# Side-chain replacements in a minibinder against a Streptomyces exo-alpha-sialidase

The starting design is a 74-residue minibinder, built largely of strands, that sits against a Streptomyces exo-alpha-sialidase. Every structure and binding outcome described here is computed, with no measurement behind it.

Target sequence: MVATAAQDAWAVGDENNEPVVMRWRGGTWTGVEVPGQLGLNSLRVVAASGPGDVWVFGAAGLAGGQESRAARWNGSQWTPAWREPNSLVDAATVAGPGDVWVAARRRGGDGTCRSFLRHHTAAGWSAVALPSVVCVHAMHALSPRDVWAVGESRGRPVTLHWDGRRWRTVPLPPAVAGPTGELRGLAAQSPTQLWAVGRTGRMGGAVGPVAVRWDGHRWVSVVGSGVAGKFVNAAADGHGGVFVSAFSASGDDLVFHYDGQKWSSEHVASDHSITGLAVIPGTSQVVAVGVCCEGYDEDTSGKIWMRR

Starting design: MKRVVVPAGELVRVELLDNPPEIVSSIEVLSDSPDVRWERDIIFDVLKIRNDSPTDQDVLYEVEFKPGRRFKLQ

Predicted starting complex, target first:
């Protein structure tokens, strides 16, 4: 999901081996047709610099031999934009019109996660090195010289920054950097106000949610929410705070709000997994997307929730 | 059932996304060790298996799928 302008937002997915694109414009969600000639059978990631520059990333081809593909929306039609054999796209961000960062991983292998990057500019696509072995979970671009990535490296949380010339690792506070864990969500309001969220601890052990805020100079810990579980998605609230989705220890999916001073919570749906979160630009309206009812015999459908 | 060896102290990621993309309807994971944990990562479509025991573990798993619509957001 991505919000591109006032009253404009995009959500992507798939159904029955077909790509799904939904667009919010002026109070309604409507389907956007994806031409069959693009060869996409699913969409995993959407990123945009505006309503006339929307990039979608997904899979093409058949099981076992798939490649990633992207298509670009110019305001009226889709064109093919990129392909990468034997890969899955995990994150993308648009730093400006036609300035796109993609984090992907190779399909198959020994079960370790090792991301690689692709960068699109007016000169075309290029490979750009990460400074170490990193599993990238989220990216957010503020400008062509100000791009953030978060994830994990060797079982520990990591943040990375692109300054226009290279990616470098950026230190995290000791309480976040010392334990095992990961960062999963990234949201930005400005170059001096970003949030990264995730968890400390390892799977099967004592875990807790983590949130850190970039103040323009360093990452600092955000006061704890009191929730057991992990944070997953983040969206800036437009007013100096952040919305965060959480997988709680009780199994409920929740949305939390940090207003800059304190946390509060909202219950979205107990039987859905939230896979994306955004705030509609120019509003306080929160949008969540996800999938319902894994493990149930009920009708399972993708869902879009609207709050405020 | 499918099989994967998870080395002592390691985390292994098993890809769950075969095409066509479908919703996971059930996951079963079996191991002789109580120190093997697992979780599904619905965002990145993997089954994570961690072995906190001192020995390599031969872990069996089975995943079932059903049709449905999924939304994702980045």
């Amino acid at each position: 999901m991505v919000a591109t302008a006032a009253q404009d937002a995009w959500a992507v997915g798939d159904e029955n081996n077909e790509p799904v694109v939904m667009r919010w414009r002026g109070g309604t969600w409507t389907g956007v047709e994806v031409p069959g000639q693009l060869g996409l059978n699913s969409l995993r990631v959407v990123a945009a610099s505006g309503p006339g520059d929307v990039w979608v990333f997904g899979a093409a081809g058949l099981a076992g031999g798939q490649e990633s593909r992207a298509a670009r929306w110019n305001g009226s039609q889709w064109t093919p934009a990129w392909r990468e054999p034997n890969s899955l796209v995990d994150a993308a961000t648009v730093a400006g019109p036609g300035d796109v960062w993609v984090a992907a991983r190779r399909r198959g292998g020994d079960g370790t996660c090792r991301s690689f990057l692709r960068h699109h500019t007016a000169a075309g696509w290029s490979a750009v090195a990460l400074p170490s072995v990193v599993c990238v979970h989220a990216m957010h671009a503020l400008s062509p010289r100000d791009v953030w990535a978060v994830g994990e490296s060797r079982g520990r949380p990591v943040t990375l920054h692109w300054d226009g010339r290279r990616w470098r690792t950026v230190p995290l506070p000791p309480a976040v950097a010392g334990p095992t864990g990961e960062l999963r969500g990234l949201a930005a309001q400005s170059p001096t106000q970003l949030w990264a969220v995730g968890r400390t601890g390892r799977m099967g052990g004592a875990v807790g949610p983590v949130a850190v805020r970039w103040d323009g100079h360093r990452w600092v810990s955000v006061v704890g929410s009191g929730v057991a579980g992990k944070f997953v998605n983040a969206a800036a609230d437009g007013h100096g705070g952040v919305f965060v989705s959480a997988f709680s220890a009780s199994g409920d999916d929740l949305v939390f709000h940090y207003d800059g001073q304190k946390w509060s919570s909202e219950h979205v749906a107990s039987d859905h997994s939230i896979t994306g979160l955004a705030v509609i630009p120019g509003t306080s309206q929160v949008v969540a997307v996800g999938v319902c009812c894994e493990g149930y015999d009920e009708d399972t459908s993708g869902k879009i929730w609207m709050r405020r | 059932m499918k099989r994967v060896v998870v080395p002592a102290g390691e985390l292994v990621r098993v890809e769950l996304l075969d095409n066509p993309p479908e919703i996971v309807s059930s996951i079963e994971v079996l191991s002789d060790s109580p120190d093997v944990r697992w979780e599904r990562d619905i965002i990145f479509d993997v089954l994570k298996i961690r072995n906190d025991s001192p020995t390599d573990q031969d872990v069996l798993y089975e995943v079932e799928f059903k049709p449905g619509r999924r939304f994702k957001l980045q």

The binder's loop of Ile42, Ile43 and Phe44 rests on target strands. Nearby, binder Glu39, Asp41 and Asp45 pair with basic target side chains. The second strand meets the target around Gly111 and Cys113, while the last strand, from Arg69 to Gln74, attaches through backbone hydrogen bonds, salt bridges and nonpolar packing.

1. Against the target, E39I+R69M makes for a far worse predicted binder than the start. Binder Glu39 forms salt bridges with target Arg199 and Lys230, and binder Arg69 with target Glu15. Both replacements remove the charge needed for this pairing, which may explain the decline, but the variant has no reliable placement and neither can be blamed alone.

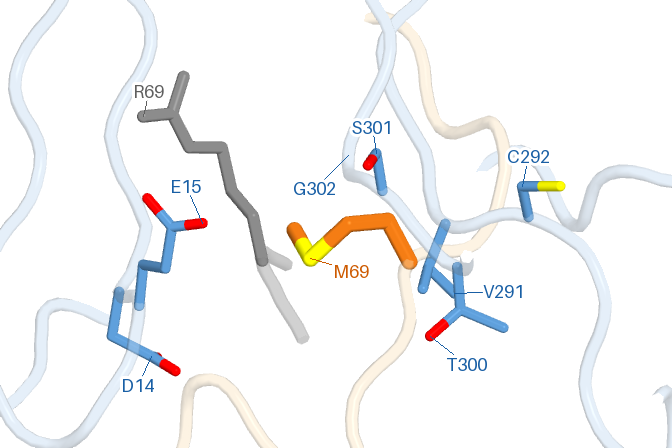
R69M laid onto the earlier pose, with the old side chain gray, the new one orange, and target residues including Glu15 and Gly302 blue. Only one of the repeated predictions is pictured each time, with dashes for its possible hydrogen bonds; only those that persist from model to model count as bonds in the text.

2. The modelled grip of the F44Q variant on the target neither tightens nor loosens. Binder Phe44 lies against target Asp90, His137 and Arg184. Glutamine keeps the His137 contact and the backbone hydrogen bond to target Arg105, and hydrogen-bonds to Asp90. A polar contact apparently compensates for the lost ring, and the start remains the best design so far.

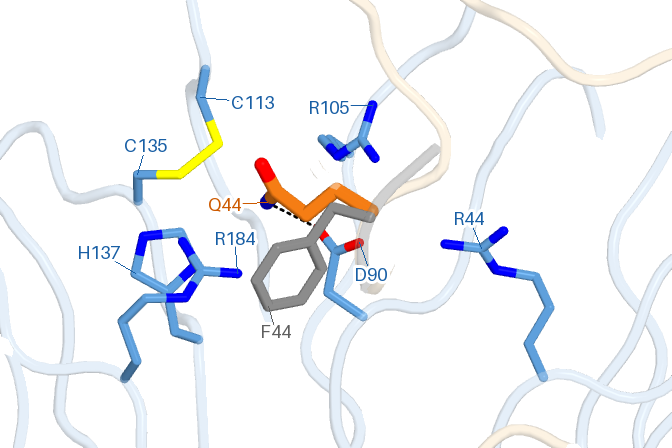
F44Q among target Asp90, Arg105, His137 and Arg184.

3. P21Q+P67T seems to hurt predicted binding severely. Binder Pro21, in a loop, touches target Asp14 and Ser42, while the backbone of binder Pro67 bonds to target Thr300. Proline restricts the backbone, so the replacements may cost useful rigidity, although no dependable pose is available to test this.

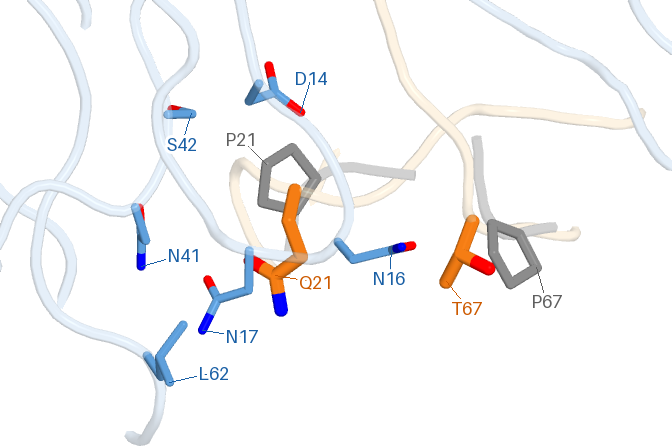
P21Q+P67T, shown with target Asp14, Asn16, Asn17 and Ser42.

4. The E39R+Q74V variant's computed grip is far looser than before, and its placement is uncertain. Binder Gln74 ends the chain against target Val45 and Ala91. Arginine at binder position 39 would face target Arg199 and Lys230 with their own charge, making repulsion a plausible cause, though this variant does not separate the replacements.

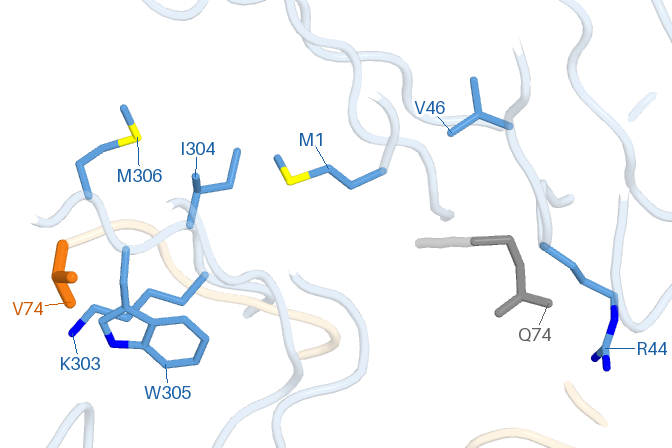
Q74V laid onto the earlier pose, near target Met1, Arg44 and Val46.

5. With R13I+D52Y, the design is predicted to rank far below the best so far as a binder. Binder Arg13 lies on target Cys113 and pairs with Glu152, while binder Asp52, in a loop, pairs with target Arg202. Both replacements alter shape as well as charge, and without a trustworthy pose the cause stays unresolved.

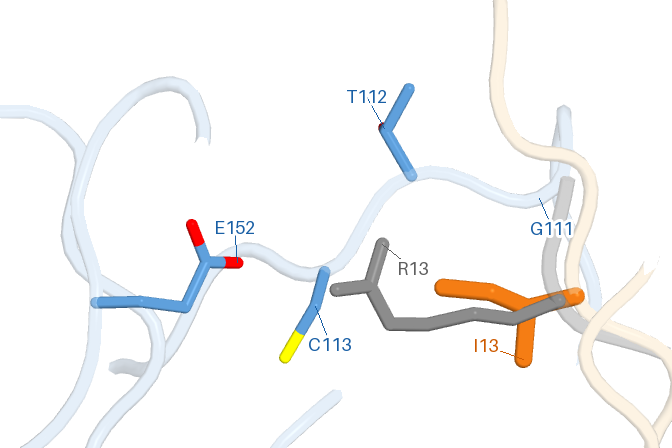
R13I laid onto the earlier pose, beside target Gly111, Cys113 and Glu152.

6. In this model, S25R+F44D appears to leave the binder no better or worse at binding, and it is not kept. Binder Arg25 pairs with target Asp297, and the backbone bond to target Gly295 passes from binder position 25 to Val24. Binder Asp44 pairs with target Arg184 but sits near the like-charged Asp90. Salt bridges from binder Arg13 to target Glu152 and binder Lys48 to target Glu182 disappear, so gains and losses may cancel.

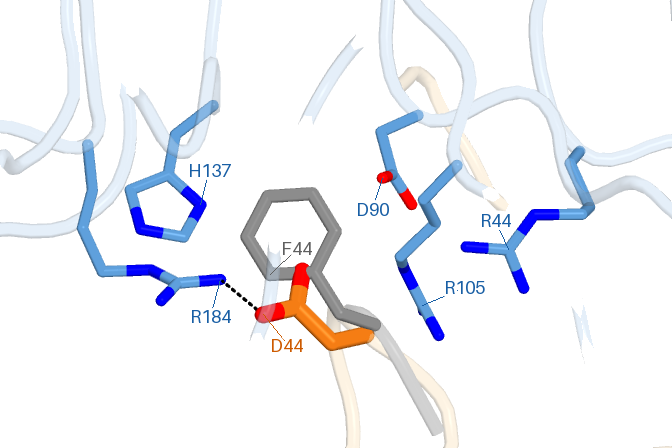
F44D among target Asp90, Arg105 and Arg184.

7. Against the target, S25N+K48V makes for a worse predicted binder, with no settled pose. Binder Ser25 bonds to target Gly295 through its backbone, as asparagine could in principle. Binder Lys48 pairs with target Glu182 and touches Met203, close to Arg184 and Arg199. Valine would relieve that crowding of positive charge but give up the salt bridge and some reach, perhaps a poor exchange.

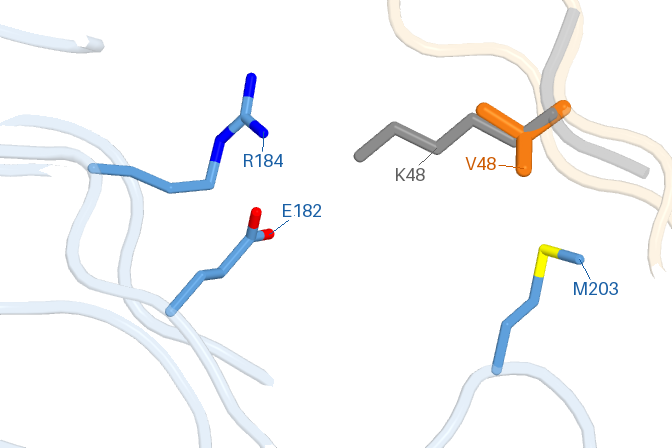
K48V beside target Glu182, Arg184 and Met203.

8. The predicted grip of the F44H+F71Y variant loosens sharply. Binder Phe71 nestles among target Val20, Met22, Val289 and Ile304, where an added hydroxyl might lack a partner. Histidine also changes the binder ring that faces target His137 and Arg184. The variant cannot be placed reliably, so their shares of the loss are unknown.

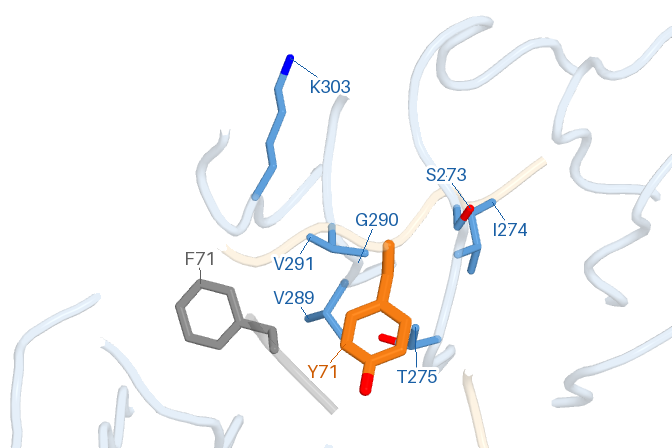
F71Y laid onto the earlier pose, near target Thr275, Val289 and Lys303.

9. E39Q+L73F seems to hurt computed binding and leaves the pose in doubt. Glutamine keeps the size of binder Glu39 but lacks the charge that complements target Arg199 and Lys230. Binder Leu73 fits against target Met1, Leu277 and Val289, where phenylalanine may be too bulky. Either could account for the result.

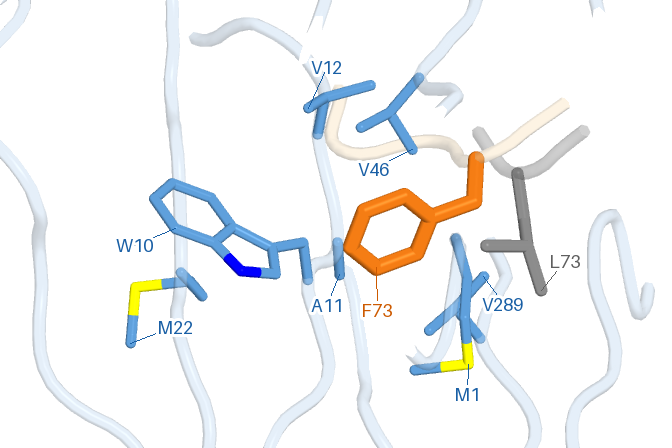
L73F laid onto the earlier pose, among target Met1, Val12 and Val289.

10. The E15H+K72D variant's expected grip is much looser than before. Binder Glu15 forms a salt bridge with target Arg107 that histidine cannot reproduce. Binder Lys72 lies near target Arg44, so aspartate might seem a better match there. Any such benefit fails to rescue the pair, and no credible pose shows why.

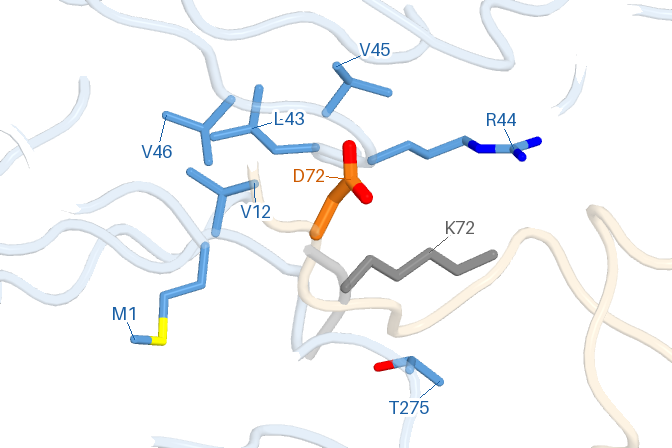
K72D near target Val12, Arg44 and Thr275.

11. With R13W, the design likely ranks above the best so far in predicted binding, and it is carried forward. Tryptophan gives up the salt bridge to target Glu152, keeps the backbone bond to Gly111, and spreads its packing from Cys113 to Arg105 and Cys135. A broad ring appears to suit this patch better than a flexible charged chain. Elsewhere, binder Val24 gains a backbone bond to target Gly295.

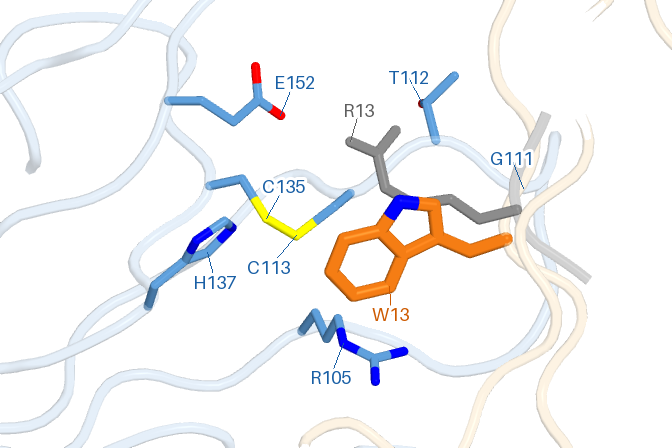
R13W among target Arg105, Cys113, Cys135 and Glu152.

12. In this model, S25D+D41A appears to leave the binder far worse at binding than the R13W design, with no firm placement. Binder Ser25 now only grazes target Gly295, whereas binder Asp41 pairs with target Arg184. Losing that pairing is a plausible cause, although a new acid near the target's acidic loop around Asp297 could contribute.

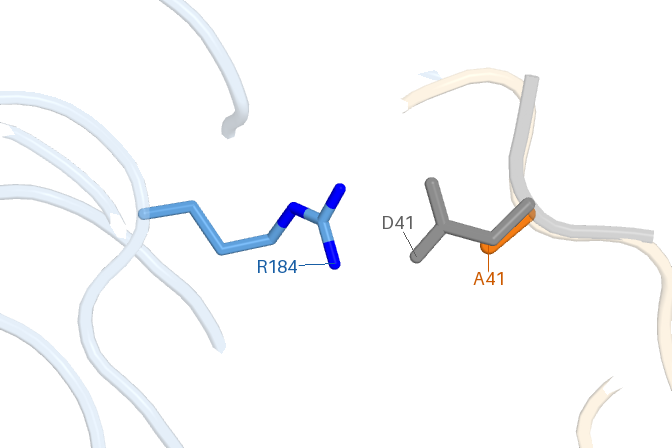
D41A laid onto the earlier pose, beside target Arg184.

13. Against the target, D18I+R37V makes for a better predicted binder, and both replacements join R13W. Binder Asp18 pairs with target Arg107, whereas isoleucine merely brushes target Ala63. At binder position 37, valine keeps arginine's packing against target Met203 and Gly204 but loses its hydrogen bond to Gly204. These local losses do not explain the gain. It may arise from a shift in pose, in which binder Asn19 bonds to the backbone of target Ala63 and binder Ile23 meets target Glu298.

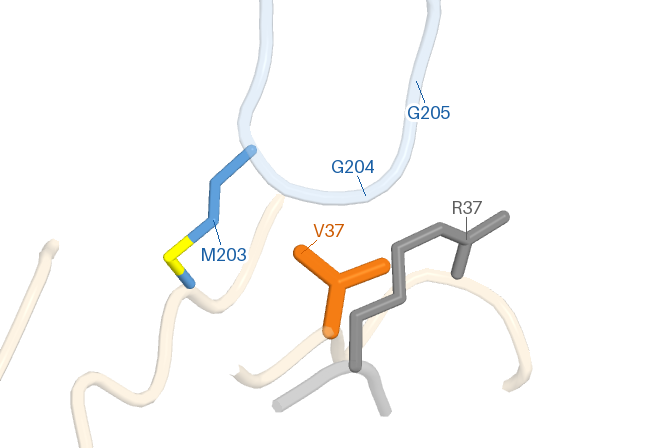
R37V beside target Met203, Gly204 and Gly205.

14. The modelled grip of the P21K+E39R variant loosens greatly relative to that new best. Binder position 21 touches target Asn16 as either proline or lysine. Binder Arg39 still rests on target Met203, but loses the salt bridges to Arg199 and Lys230 and brings positive charge near the latter. Binder Trp13 also leaves target Cys113 and Cys135. Charge reversal is the likelier cause, in keeping with the other variants lacking Glu39, although none isolates it.

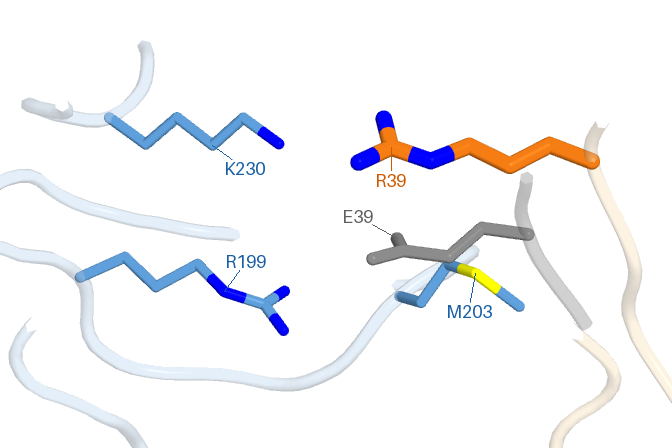
E39R facing target Arg199, Met203 and Lys230.

15. Q74V seems not to matter for predicted binding and is not retained. The binder's last residue keeps its backbone bond to target Val12, adds another to Met1, and packs against Val12 and Arg44, while binder Asn19 loses its bond to target Ala63. This tolerance points toward E39R as the problem in variant 4, though the surrounding design differs.

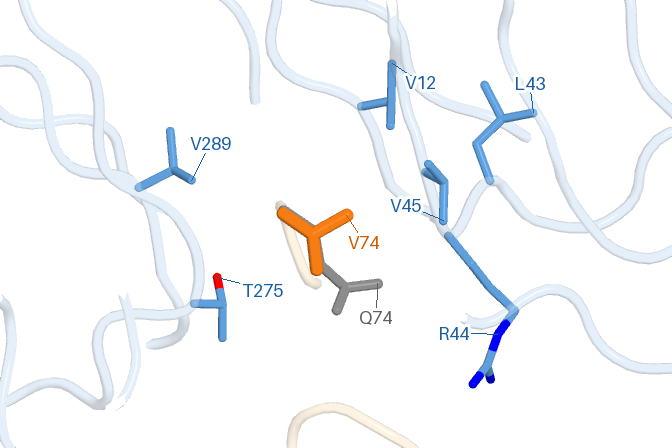
Q74V near target Val12, Arg44 and Thr275.

16. The R70A variant's computed grip is looser than that of the best design so far. Alanine preserves the backbone bonds of binder Arg70 to target Asn16 but loses the salt bridge to target Asp14. Since the replacement is made alone, the charged side chain appears to contribute something that backbone pairing cannot supply.

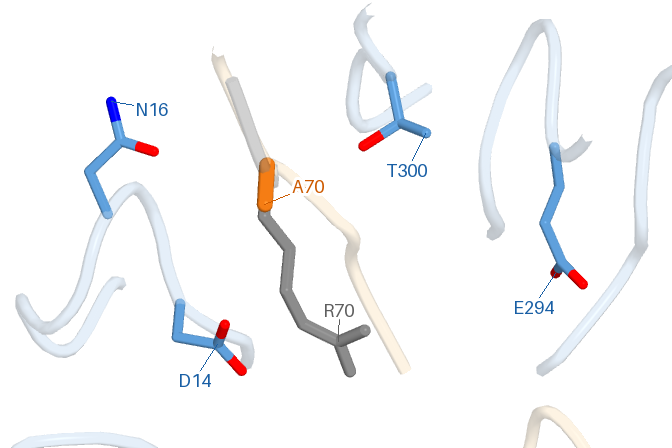
R70A beside target Asp14 and Asn16.

17. With V12H+W13Y, the design is expected to rank above the best so far as a binder, and both replacements are kept. Binder His12 touches target Gly111, as valine does. Binder Tyr13 retains the backbone bond to Gly111 and the packing against target Cys113 and Cys135, gives up Arg105, and hydrogen-bonds to His137 and Glu152. A ring with a polar tip may serve both parts of this patch, although its effect is not separated from that of His12. Binder Glu10 and Leu11 also gain contacts, while Val37 loses its packing.

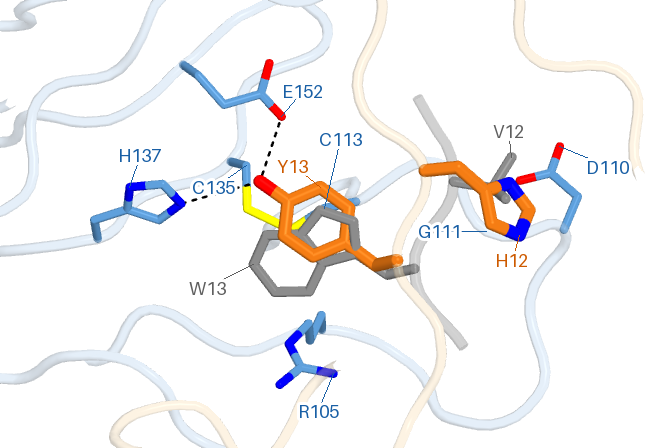
V12H+W13Y among target Gly111, Cys113, Cys135, His137 and Glu152.

The best design overall is variant 17, which differs from the start by V12H+R13Y+D18I+R37V. It is predicted to bind far better, and its interface is modelled with confidence.

Final design: MKRVVVPAGELHYVELLINPPEIVSSIEVLSDSPDVVWERDIIFDVLKIRNDSPTDQDVLYEVEFKPGRRFKLQ

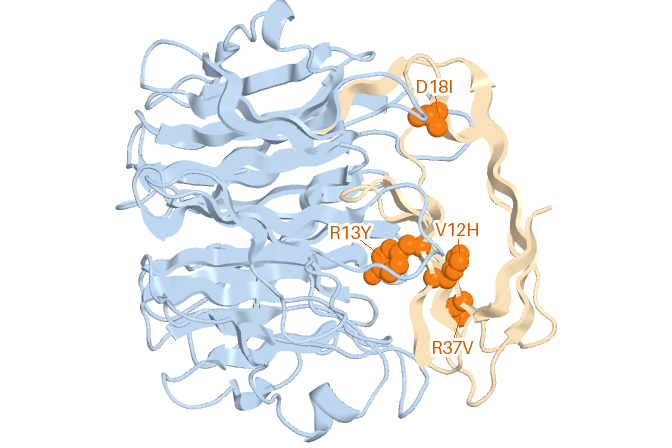
The final complex, with the target pale blue, the binder pale orange and side chains that differ from the start as orange spheres.

The predictions favor an aromatic residue at binder position 13, against target Cys113 and Cys135, with tyrosine also reaching His137 and Glu152. They favor complementary charges as well: binder Arg70 opposite target Asp14 and, on the evidence of paired replacements only, binder Glu39 opposite target Arg199 and Lys230, binder Asp41 opposite target Arg184, and binder Glu15 opposite target Arg107. Branched nonpolar residues at binder positions 18 and 37 are favored together, while position 44 accepts glutamine and position 74 valine.

Replacements of binder Pro21, Lys48, Asp52, Pro67, Arg69, Phe71, Lys72 and Leu73 occur only in losing pairs, so keeping these residues is the cautious choice. What the predictions most consistently advise against is removing or reversing the negative charge that faces target Arg199 and Lys230.